# A minibinder against a VapC family toxin

The binder covers a mostly helical surface of a type II toxin-antitoxin system VapC family toxin from Ectothiorhodospiraceae, where hydrophobic side chains lie among polar and charged ones. All structures and binding effects described here are computed, not measured.

Target sequence: MSSARRVYLDTGVLISAFRGEDELANRALEVLDDPDVCLVLSEYVRLEVLPKPIFHKNLSEERFLQEVIGVSECIESTREIRDQAFTLACTYYLNTIDALHVSAAIAAKVDEIITLENSTKPMCNVREIVVRSLRDAG

Starting binder, 65 residues: SRLRREVENVVPKYPGLSMRIKARLFSLISEYDQADGRDSERAARLAAQIRQLIAETHRAEAAKQ

Computed backbone of the complex, before any changes:
Amino acid sequence: MSSARRVYLDTGVLISAFRGEDELANRALEVLDDPDVCLVLSEYVRLEVLPKPIFHKNLSEERFLQEVIGVSECIESTREIRDQAFTLACTYYLNTIDALHVSAAIAAKVDEIITLENSTKPMCNVREIVVRSLRDAG
Amino acid sequence: SRLRREVENVVPKYPGLSMRIKARLFSLISEYDQADGRDSERAARLAAQIRQLIAETHRAEAAKQ
């Protein structure tokens, strides 16, 4: 009996789903609306994506992002996640927020991370978990 | 605005409403709020688009019953 696929979303996927009118935005929305997907996010996603629309009073973007977060499993920050993020950043030369996302996704035991980043970016070289770029869905 | 309130009432009415429709509704109402009071022709077109999408949403969700 297969269960829903657990997917951790990079923040670019969320932003593209709201703003985009291109093929990447369509692919992002297909993931968000896939009935066989269980969305997994984290407090790091909230911290990365919500402050800008709140500061600029973009009520619509804020509401959309909160709708996605509200239907997602949200991983809290833990010391273990932060310690592993440090190791991942050292191993793969990840920036701070990408390291935290990868670490949170591993801790949540997701089936994959989905990103909009070009597959040449360091995040896509992580071997501990499947990272899939929507740019490669051709 | 009254139209923004209509959009915001549609979303909680259908808990299973797709993110594609939510993104479209919120994006359109954002453009409407920017045009309202500044570009009456654009605001009218956006309002019509929003009301049409709301009506289509009600029909599609009713069909799932």
């Amino acid at each position: 009996m297969s269960s829903a696929r657990r997917v951790y979303l990079d923040t670019g996927v969320l932003i593209s789903a709201f703003r985009g009118e291109d093929e990447l935005a369509n692919r992002a929305l297909e993931v968000l609306d896939d009935p066989d997907v269980c969305l997994v996010l984290s407090e790091y996603v909230r911290l990365e994506v919500l402050p800008k629309p709140i500061f600029h009073k973009n009520l619509s973007e804020e509401r959309f992002l909160q709708e996605v977060i509200g239907v997602s499993e949200c991983i809290e920050s833990t010391r273990e996640i932060r310690d592993q993020a440090f190791t991942l950043a050292c191993t793969y030369y990840l920036n701070t927020i990408d390291a935290l996302h990868v670490s949170a996704a591993i801790a949540a035991k997701v089936d994959e991370i989905i990103t909009l980043e070009n597959s040449t970016k360091p995040m896509c070289n992580v071997r501990e978990i499947v990272v899939r770029s929507l740019r490669d869905a051709g | 605005s009254r139209l923004r309130r209509e959009v915001e009432n549609v979303v909680p009415k259908y808990p299973g409403l797709s993110m594609r429709i939510k993104a479209r509704l919120f994006s359109l109402i954002s453009e409407y709020d920017q045009a309202d009071g500044r570009d009456s022709e654009r605001a009218a077109r956006l309002a019509a688009q929003i009301r049409q999408l709301i009506a289509e949403t009600h029909r599609a969700e009713a069909a799932k019953q």

Each mutant is compared with its parent, the best design so far. Substitutions are always in the binder.

## Helix 2 and the hydrophobic patch

In p.Arg20Ile, the binder gives up an arginine that hydrogen-bonds to target Asn26, rests on Leu29 and has a backbone hydrogen bond with Asp33. The variant shows greatly reduced predicted binding. Isoleucine keeps the contacts with target Leu29 and Asp33 but has no polar tip for Asn26, which probably explains the loss.

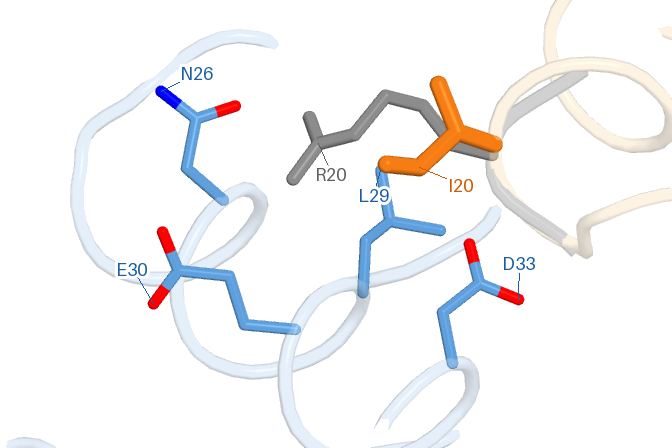
p.Arg20Ile, with the old side chain in gray, the new one in orange, and target Asn26, Leu29 and Asp33 in blue. Throughout, dashed lines are the polar contacts of just the one model drawn; the text follows the consensus of the predictions, so the two can differ.

The mutant p.Met19Phe/p.Lys22Ile/p.Ser30Ala replaces a methionine lying on target Leu32, Phe64, Glu67, Val68 and Val71, a lysine salt-bridged to Glu67, and a serine grazing Asn58 and Ser60. Interaction with the target is predicted to be favoured, and this becomes the parent. Phenylalanine covers the same patch, while the isoleucine and alanine hardly reach the target. A rigid ring may fill the patch better than methionine, but no substitution can be credited separately.

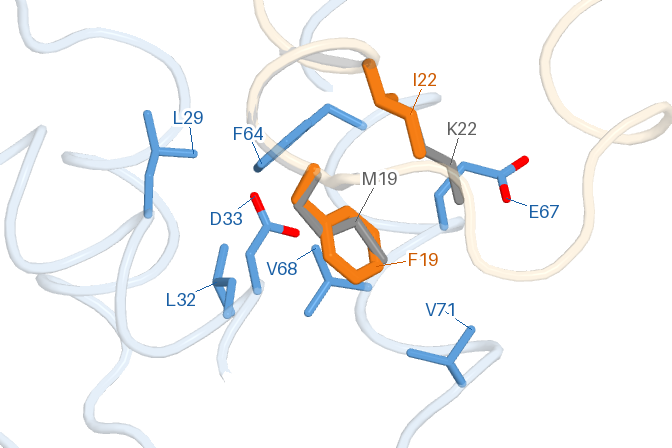
p.Met19Phe/p.Lys22Ile with target Leu32, Phe64, Glu67, Val68 and Val71.

## Around target Ser60 and Asp33

Binder Arg4, in helix 1, leans on target Leu59 and hydrogen-bonds to Ser60. The p.Arg4Gln variant is modelled to bind worse. Glutamine holds no lasting contact, perhaps because it is too short.

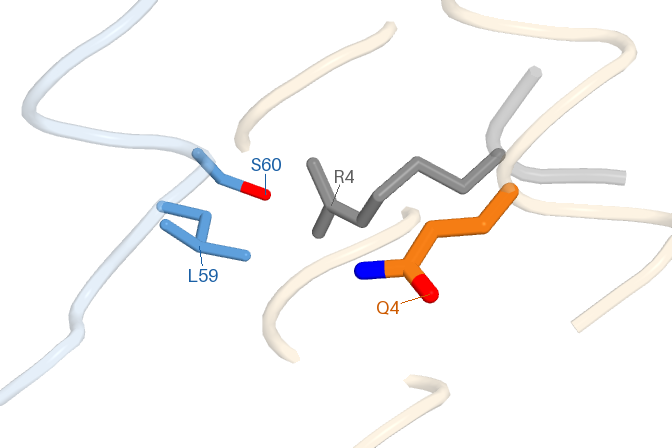
p.Arg4Gln with target Leu59 and Ser60.

In p.Arg4Gln/p.Arg20Glu/p.Ile22Met, the same substitution joins changes to the arginine bonded to target Asn26 and the isoleucine brushing Phe64. This mutant is expected to bind far less avidly than the parent. Methionine settles against target Phe64 and Glu67, but glutamine only skims the surface, and glutamate loses Asn26 while bringing negative charge near Asp33. Repulsion plausibly adds to the cost already seen at position 4.

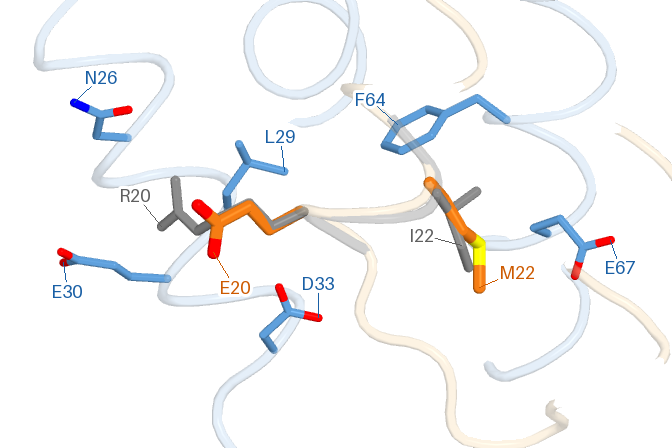
p.Arg20Glu/p.Ile22Met with target Asn26, Asp33, Phe64 and Glu67.

Binder Ala30 makes only glancing contact with target Ser60. The prediction for p.Ala30Glu: a worse binder. Glutamate hydrogen-bonds to target Asn58 and lies against Ser60, so the contacts alone do not explain the decline.

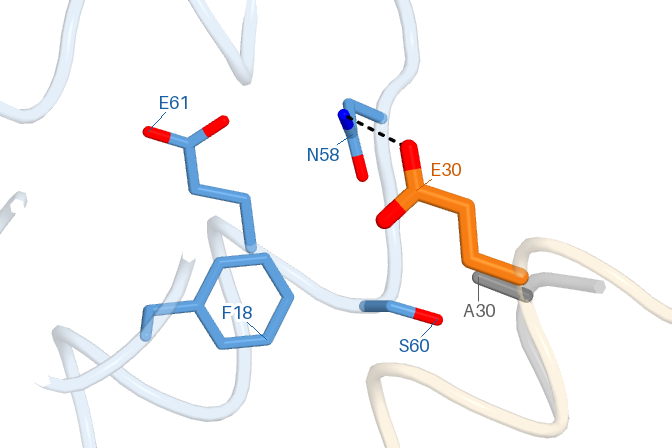
p.Ala30Glu with target Phe18, Asn58, Ser60 and Glu61.

The substitution p.Arg4Gly removes the side chain that reaches target Leu59 and Ser60. As far as predicted binding goes, it is detrimental. Glycine keeps neither contact, which suggests, as glutamine does, that this position needs to reach the target.

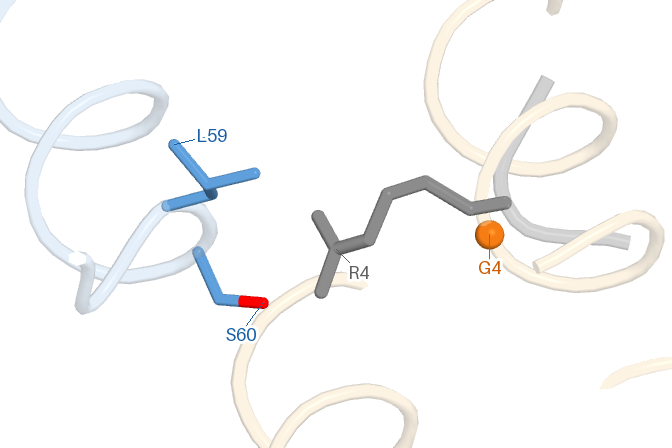
p.Arg4Gly with target Leu59 and Ser60.

## The patch and its charged neighbours

Binder Phe19 spans target Leu32, Phe64, Glu67, Val68 and Val71. The p.Phe19Ile variant shows reduced computed binding. Isoleucine misses target Glu67 and Val71, and new contacts from binder Ser18 to target Asp33 and binder Ile22 to target Glu67 apparently cannot replace the ring's coverage.

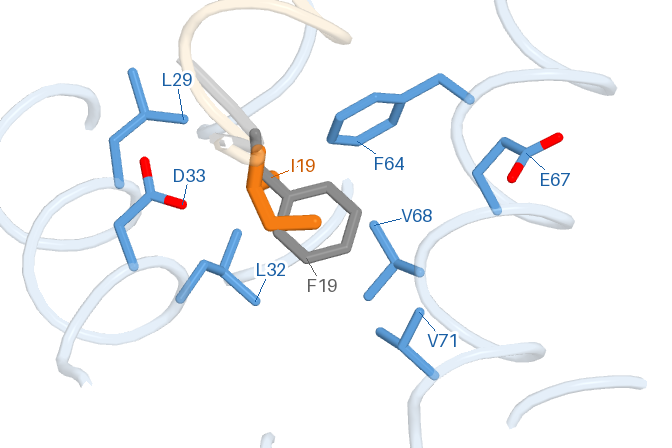
p.Phe19Ile with target Leu32, Phe64, Glu67, Val68 and Val71.

The mutant p.Pro12Asp/p.Ala30Glu changes a helix 1 proline with no stable target contact and the alanine beside target Ser60. Interaction is predicted to be favoured, and both substitutions are carried forward. Aspartate forms a salt bridge with target Arg63 despite the nearby acidic Glu67, and glutamate now pairs with target Arg19. Since p.Ala30Glu alone sets the same parent back, the gain probably depends on binder Asp12, directly or by helping the glutamate find a different partner.

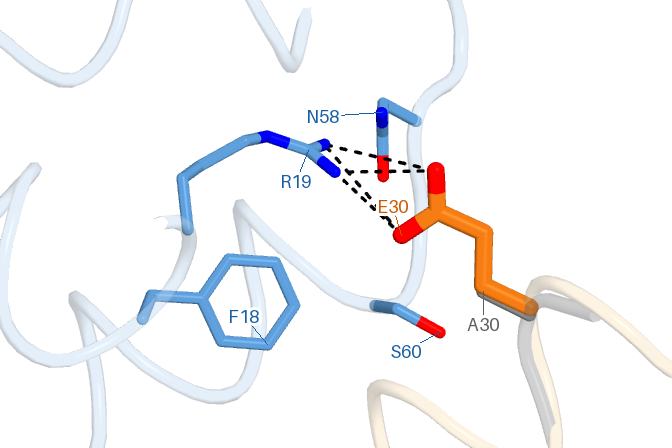
p.Ala30Glu with target Phe18, Arg19, Asn58 and Ser60.

In p.Arg20Lys/p.Phe26Tyr/p.Glu30Asn, the outgoing arginine bonds to target Asn26, the phenylalanine sits on target Phe18, Ser60 and Arg63, and the glutamate pairs with target Arg19. The mutant is expected to bind less avidly than the parent. Tyrosine adds a hydrogen bond to target Arg63, but lysine loses Asn26 and asparagine gives up the salt bridge. Those losses may outweigh the gain, though the effects cannot be separated.

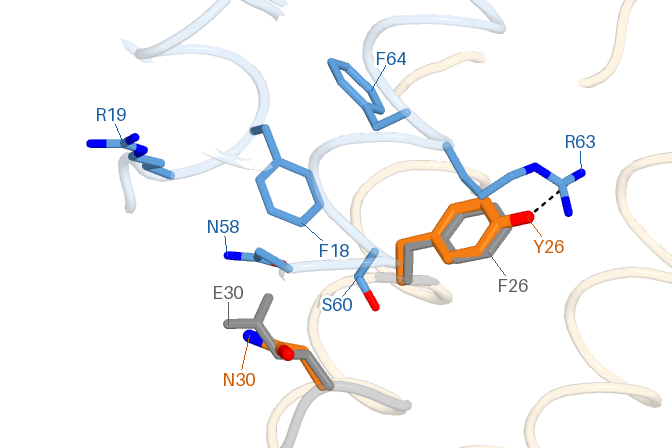
p.Phe26Tyr/p.Glu30Asn with target Phe18, Arg19, Ser60 and Arg63.

Binder Val11 rests on target Glu67, which binder Phe19 also touches as it covers the patch. The prediction for p.Val11Lys/p.Phe19Val: a far worse binder. Lysine forms a salt bridge with target Glu67, while the new valine reaches Leu39 but leaves Phe64 and Glu67. The binder shifts, separating its Arg4 from target Leu59 and Ser60 and breaking its Asp12 salt bridge. That wider disruption likely costs more than the new charge pair supplies.

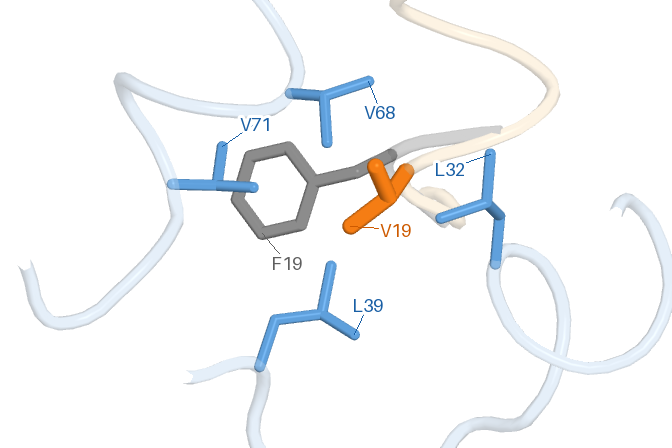
p.Phe19Val, with the old binder laid onto the new pose, beside target Leu32, Leu39, Val68 and Val71.

The mutant p.Val11Asn/p.Asp12Tyr/p.Phe19Val alters those same positions and the aspartate paired with target Arg63. For predicted binding, the combination is strongly detrimental. The binder cannot be placed reliably, so its new contacts are unknown. Losing both the ring and the salt bridge is a plausible cause.

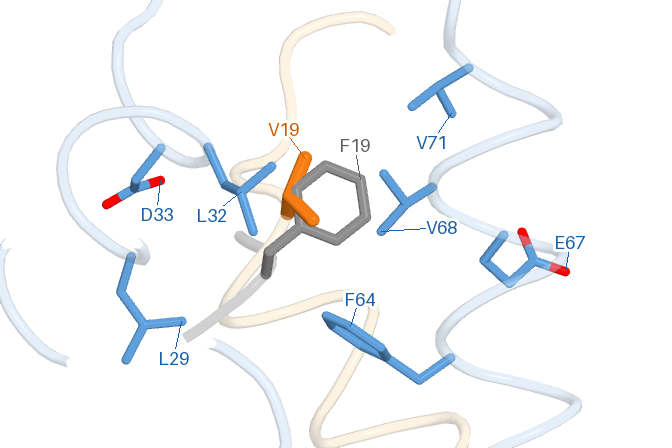
p.Phe19Val with target Leu32, Phe64, Glu67, Val68 and Val71.

## Helix 3

Binder Leu46 has no sustained contact with the target. The p.Leu46Ile variant shows essentially unchanged predicted binding and is not kept. Binder Glu30 gains a hydrogen bond to target Asn58, but isoleucine stays off the interface, which probably explains the tolerance.

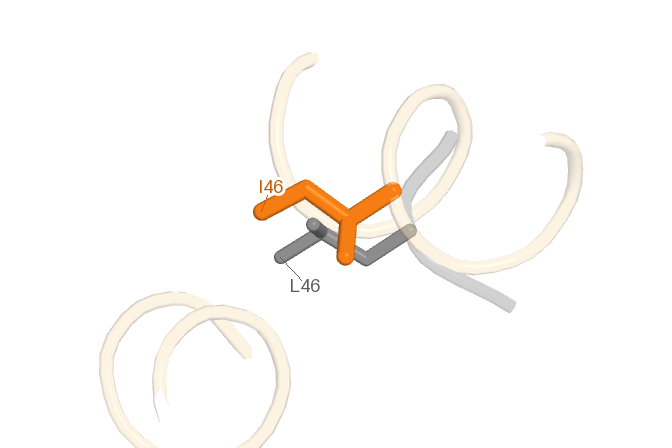
p.Leu46Ile, with no target residue close enough to be drawn.

## The contact face of helices 1 and 2

In p.Arg4Phe, a ring replaces the arginine that touches target Leu59 and bonds to Ser60. Interaction is predicted to be about unaffected, and the parent stays. Phenylalanine lies against both residues, suggesting that packing by a large side chain can stand in for the hydrogen bond. Other changes may contribute: binder Glu8 pairs with target Arg63 and binder Ser27 and Glu30 meet target Phe18, while binder Phe19 leaves target Phe64.

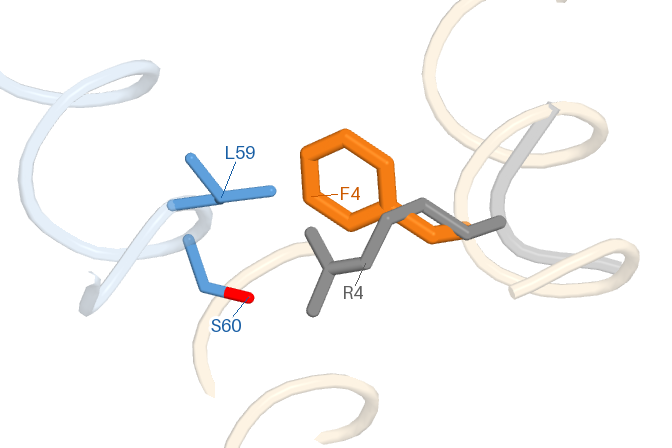
p.Arg4Phe with target Leu59 and Ser60.

The substitution p.Phe19Leu exchanges the ring on target Leu32, Phe64, Glu67, Val68 and Val71 for a branched aliphatic side chain. The variant is modelled to bind far worse. Leucine misses target Phe64 and Val71, and binder Arg4 comes off target Leu59. Hydrophobicity alone seems insufficient here, and shape probably matters too.

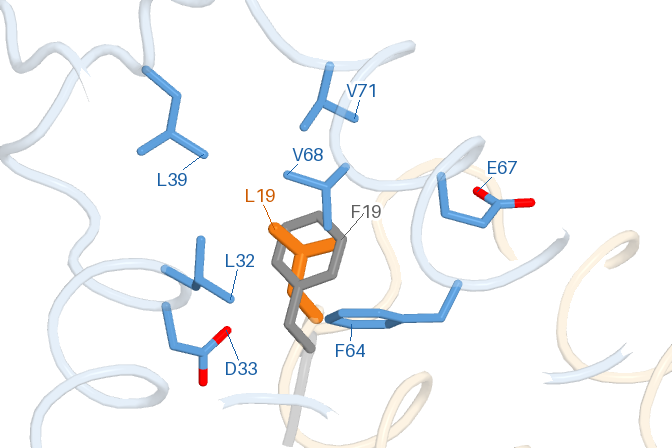
p.Phe19Leu with target Leu32, Phe64, Glu67, Val68 and Val71.

Binder Ile29, in helix 2, just brushes target Ser60. The p.Ile29Met mutant is expected to bind more avidly than the parent, and replaces it. Methionine itself scarcely touches the target. However, binder Ser27 and Glu30 now meet target Phe18, and that glutamate bonds to target Asn58, while binder Phe19 leaves target Phe64 and binder Phe26 loses its backbone bond with target Ser60. The benefit may be indirect, although similar rearrangements accompany p.Arg4Phe without a gain.

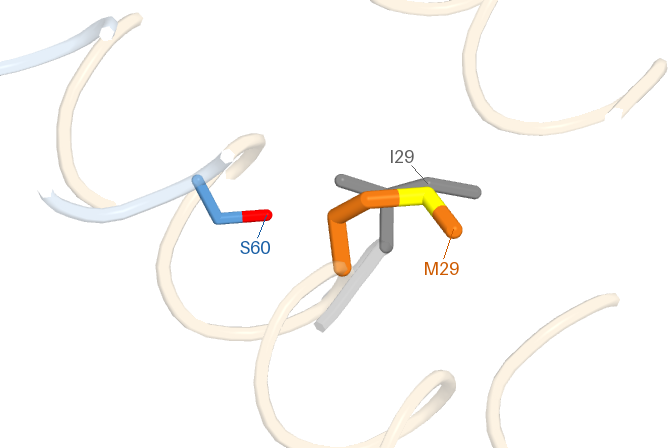
p.Ile29Met with target Ser60.

Binder Glu8, in helix 1, is in marginal contact with target Arg63. The prediction for p.Glu8Lys: a worse binder. Lysine's contact is equally faint, while binder Phe26 gains target Phe64 and binder Arg4 loses its bond to target Ser60. Reversing the charge near target Arg63 may turn attraction into repulsion, which needs no close contact.

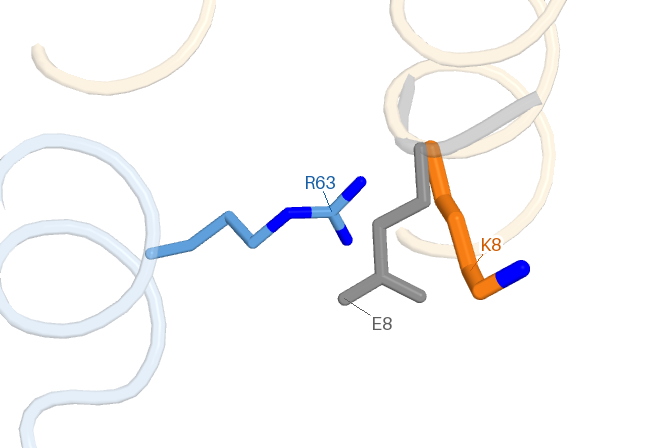
p.Glu8Lys with target Arg63.

The substitution p.Phe19Gly strips away the ring that, in this parent, covers target Leu32, Glu67, Val68 and Val71. As far as computed binding goes, it is detrimental. Glycine retains only the backbone bond with target Asp33, while binder Ile22 picks up target Glu67. Lost packing is the likely cause, but the contacts do not explain why the drop is milder than with leucine, which has a different parent.

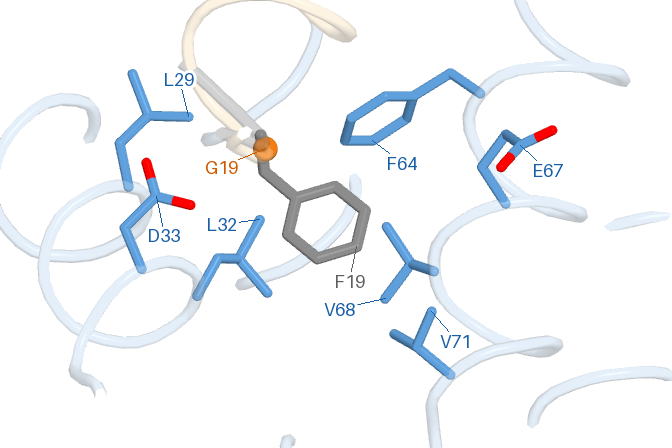
p.Phe19Gly with target Leu32, Asp33, Glu67, Val68 and Val71.

## The whole interface

The best design is the p.Ile29Met mutant, which differs from the start by p.Pro12Asp/p.Met19Phe/p.Lys22Ile/p.Ile29Met/p.Ser30Glu. It is predicted to bind far better than the starting binder, with a confidently modelled interface.

Final binder: SRLRREVENVVDKYPGLSFRIIARLFSLMEEYDQADGRDSERAARLAAQIRQLIAETHRAEAAKQ

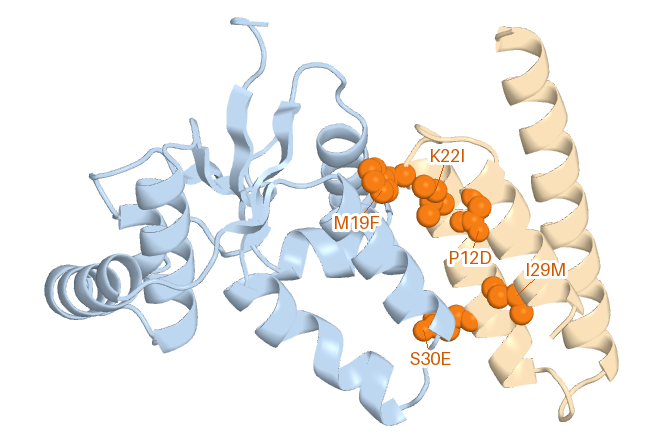
The final complex, with the target in pale blue, the binder in pale orange and side chains that differ from the start as orange spheres.

The predictions favour an aromatic anchor flanked by matched polar groups. Binder position 19 does best with phenylalanine over target Leu32, Val68 and Val71, and position 20 with arginine reaching target Asn26. Position 4 suits a large side chain, arginine or phenylalanine, against target Leu59 and Ser60. Binder Val11, Ala23 and Phe26 supply further packing, though none is varied alone.

Acidic residues are favoured at binder positions 8 and 12, near target Arg63. Glutamate at position 30 can pair with target Arg19, but features in a gain only alongside binder Asp12. Methionine is preferred at position 29, probably for indirect reasons.

The predictions argue against branched aliphatic residues or glycine at position 19, replacing the arginine at 20, glutamine or glycine at 4, and lysine at 8. They also give little reward for a new hydrogen bond or salt bridge that arrives while established contacts are lost.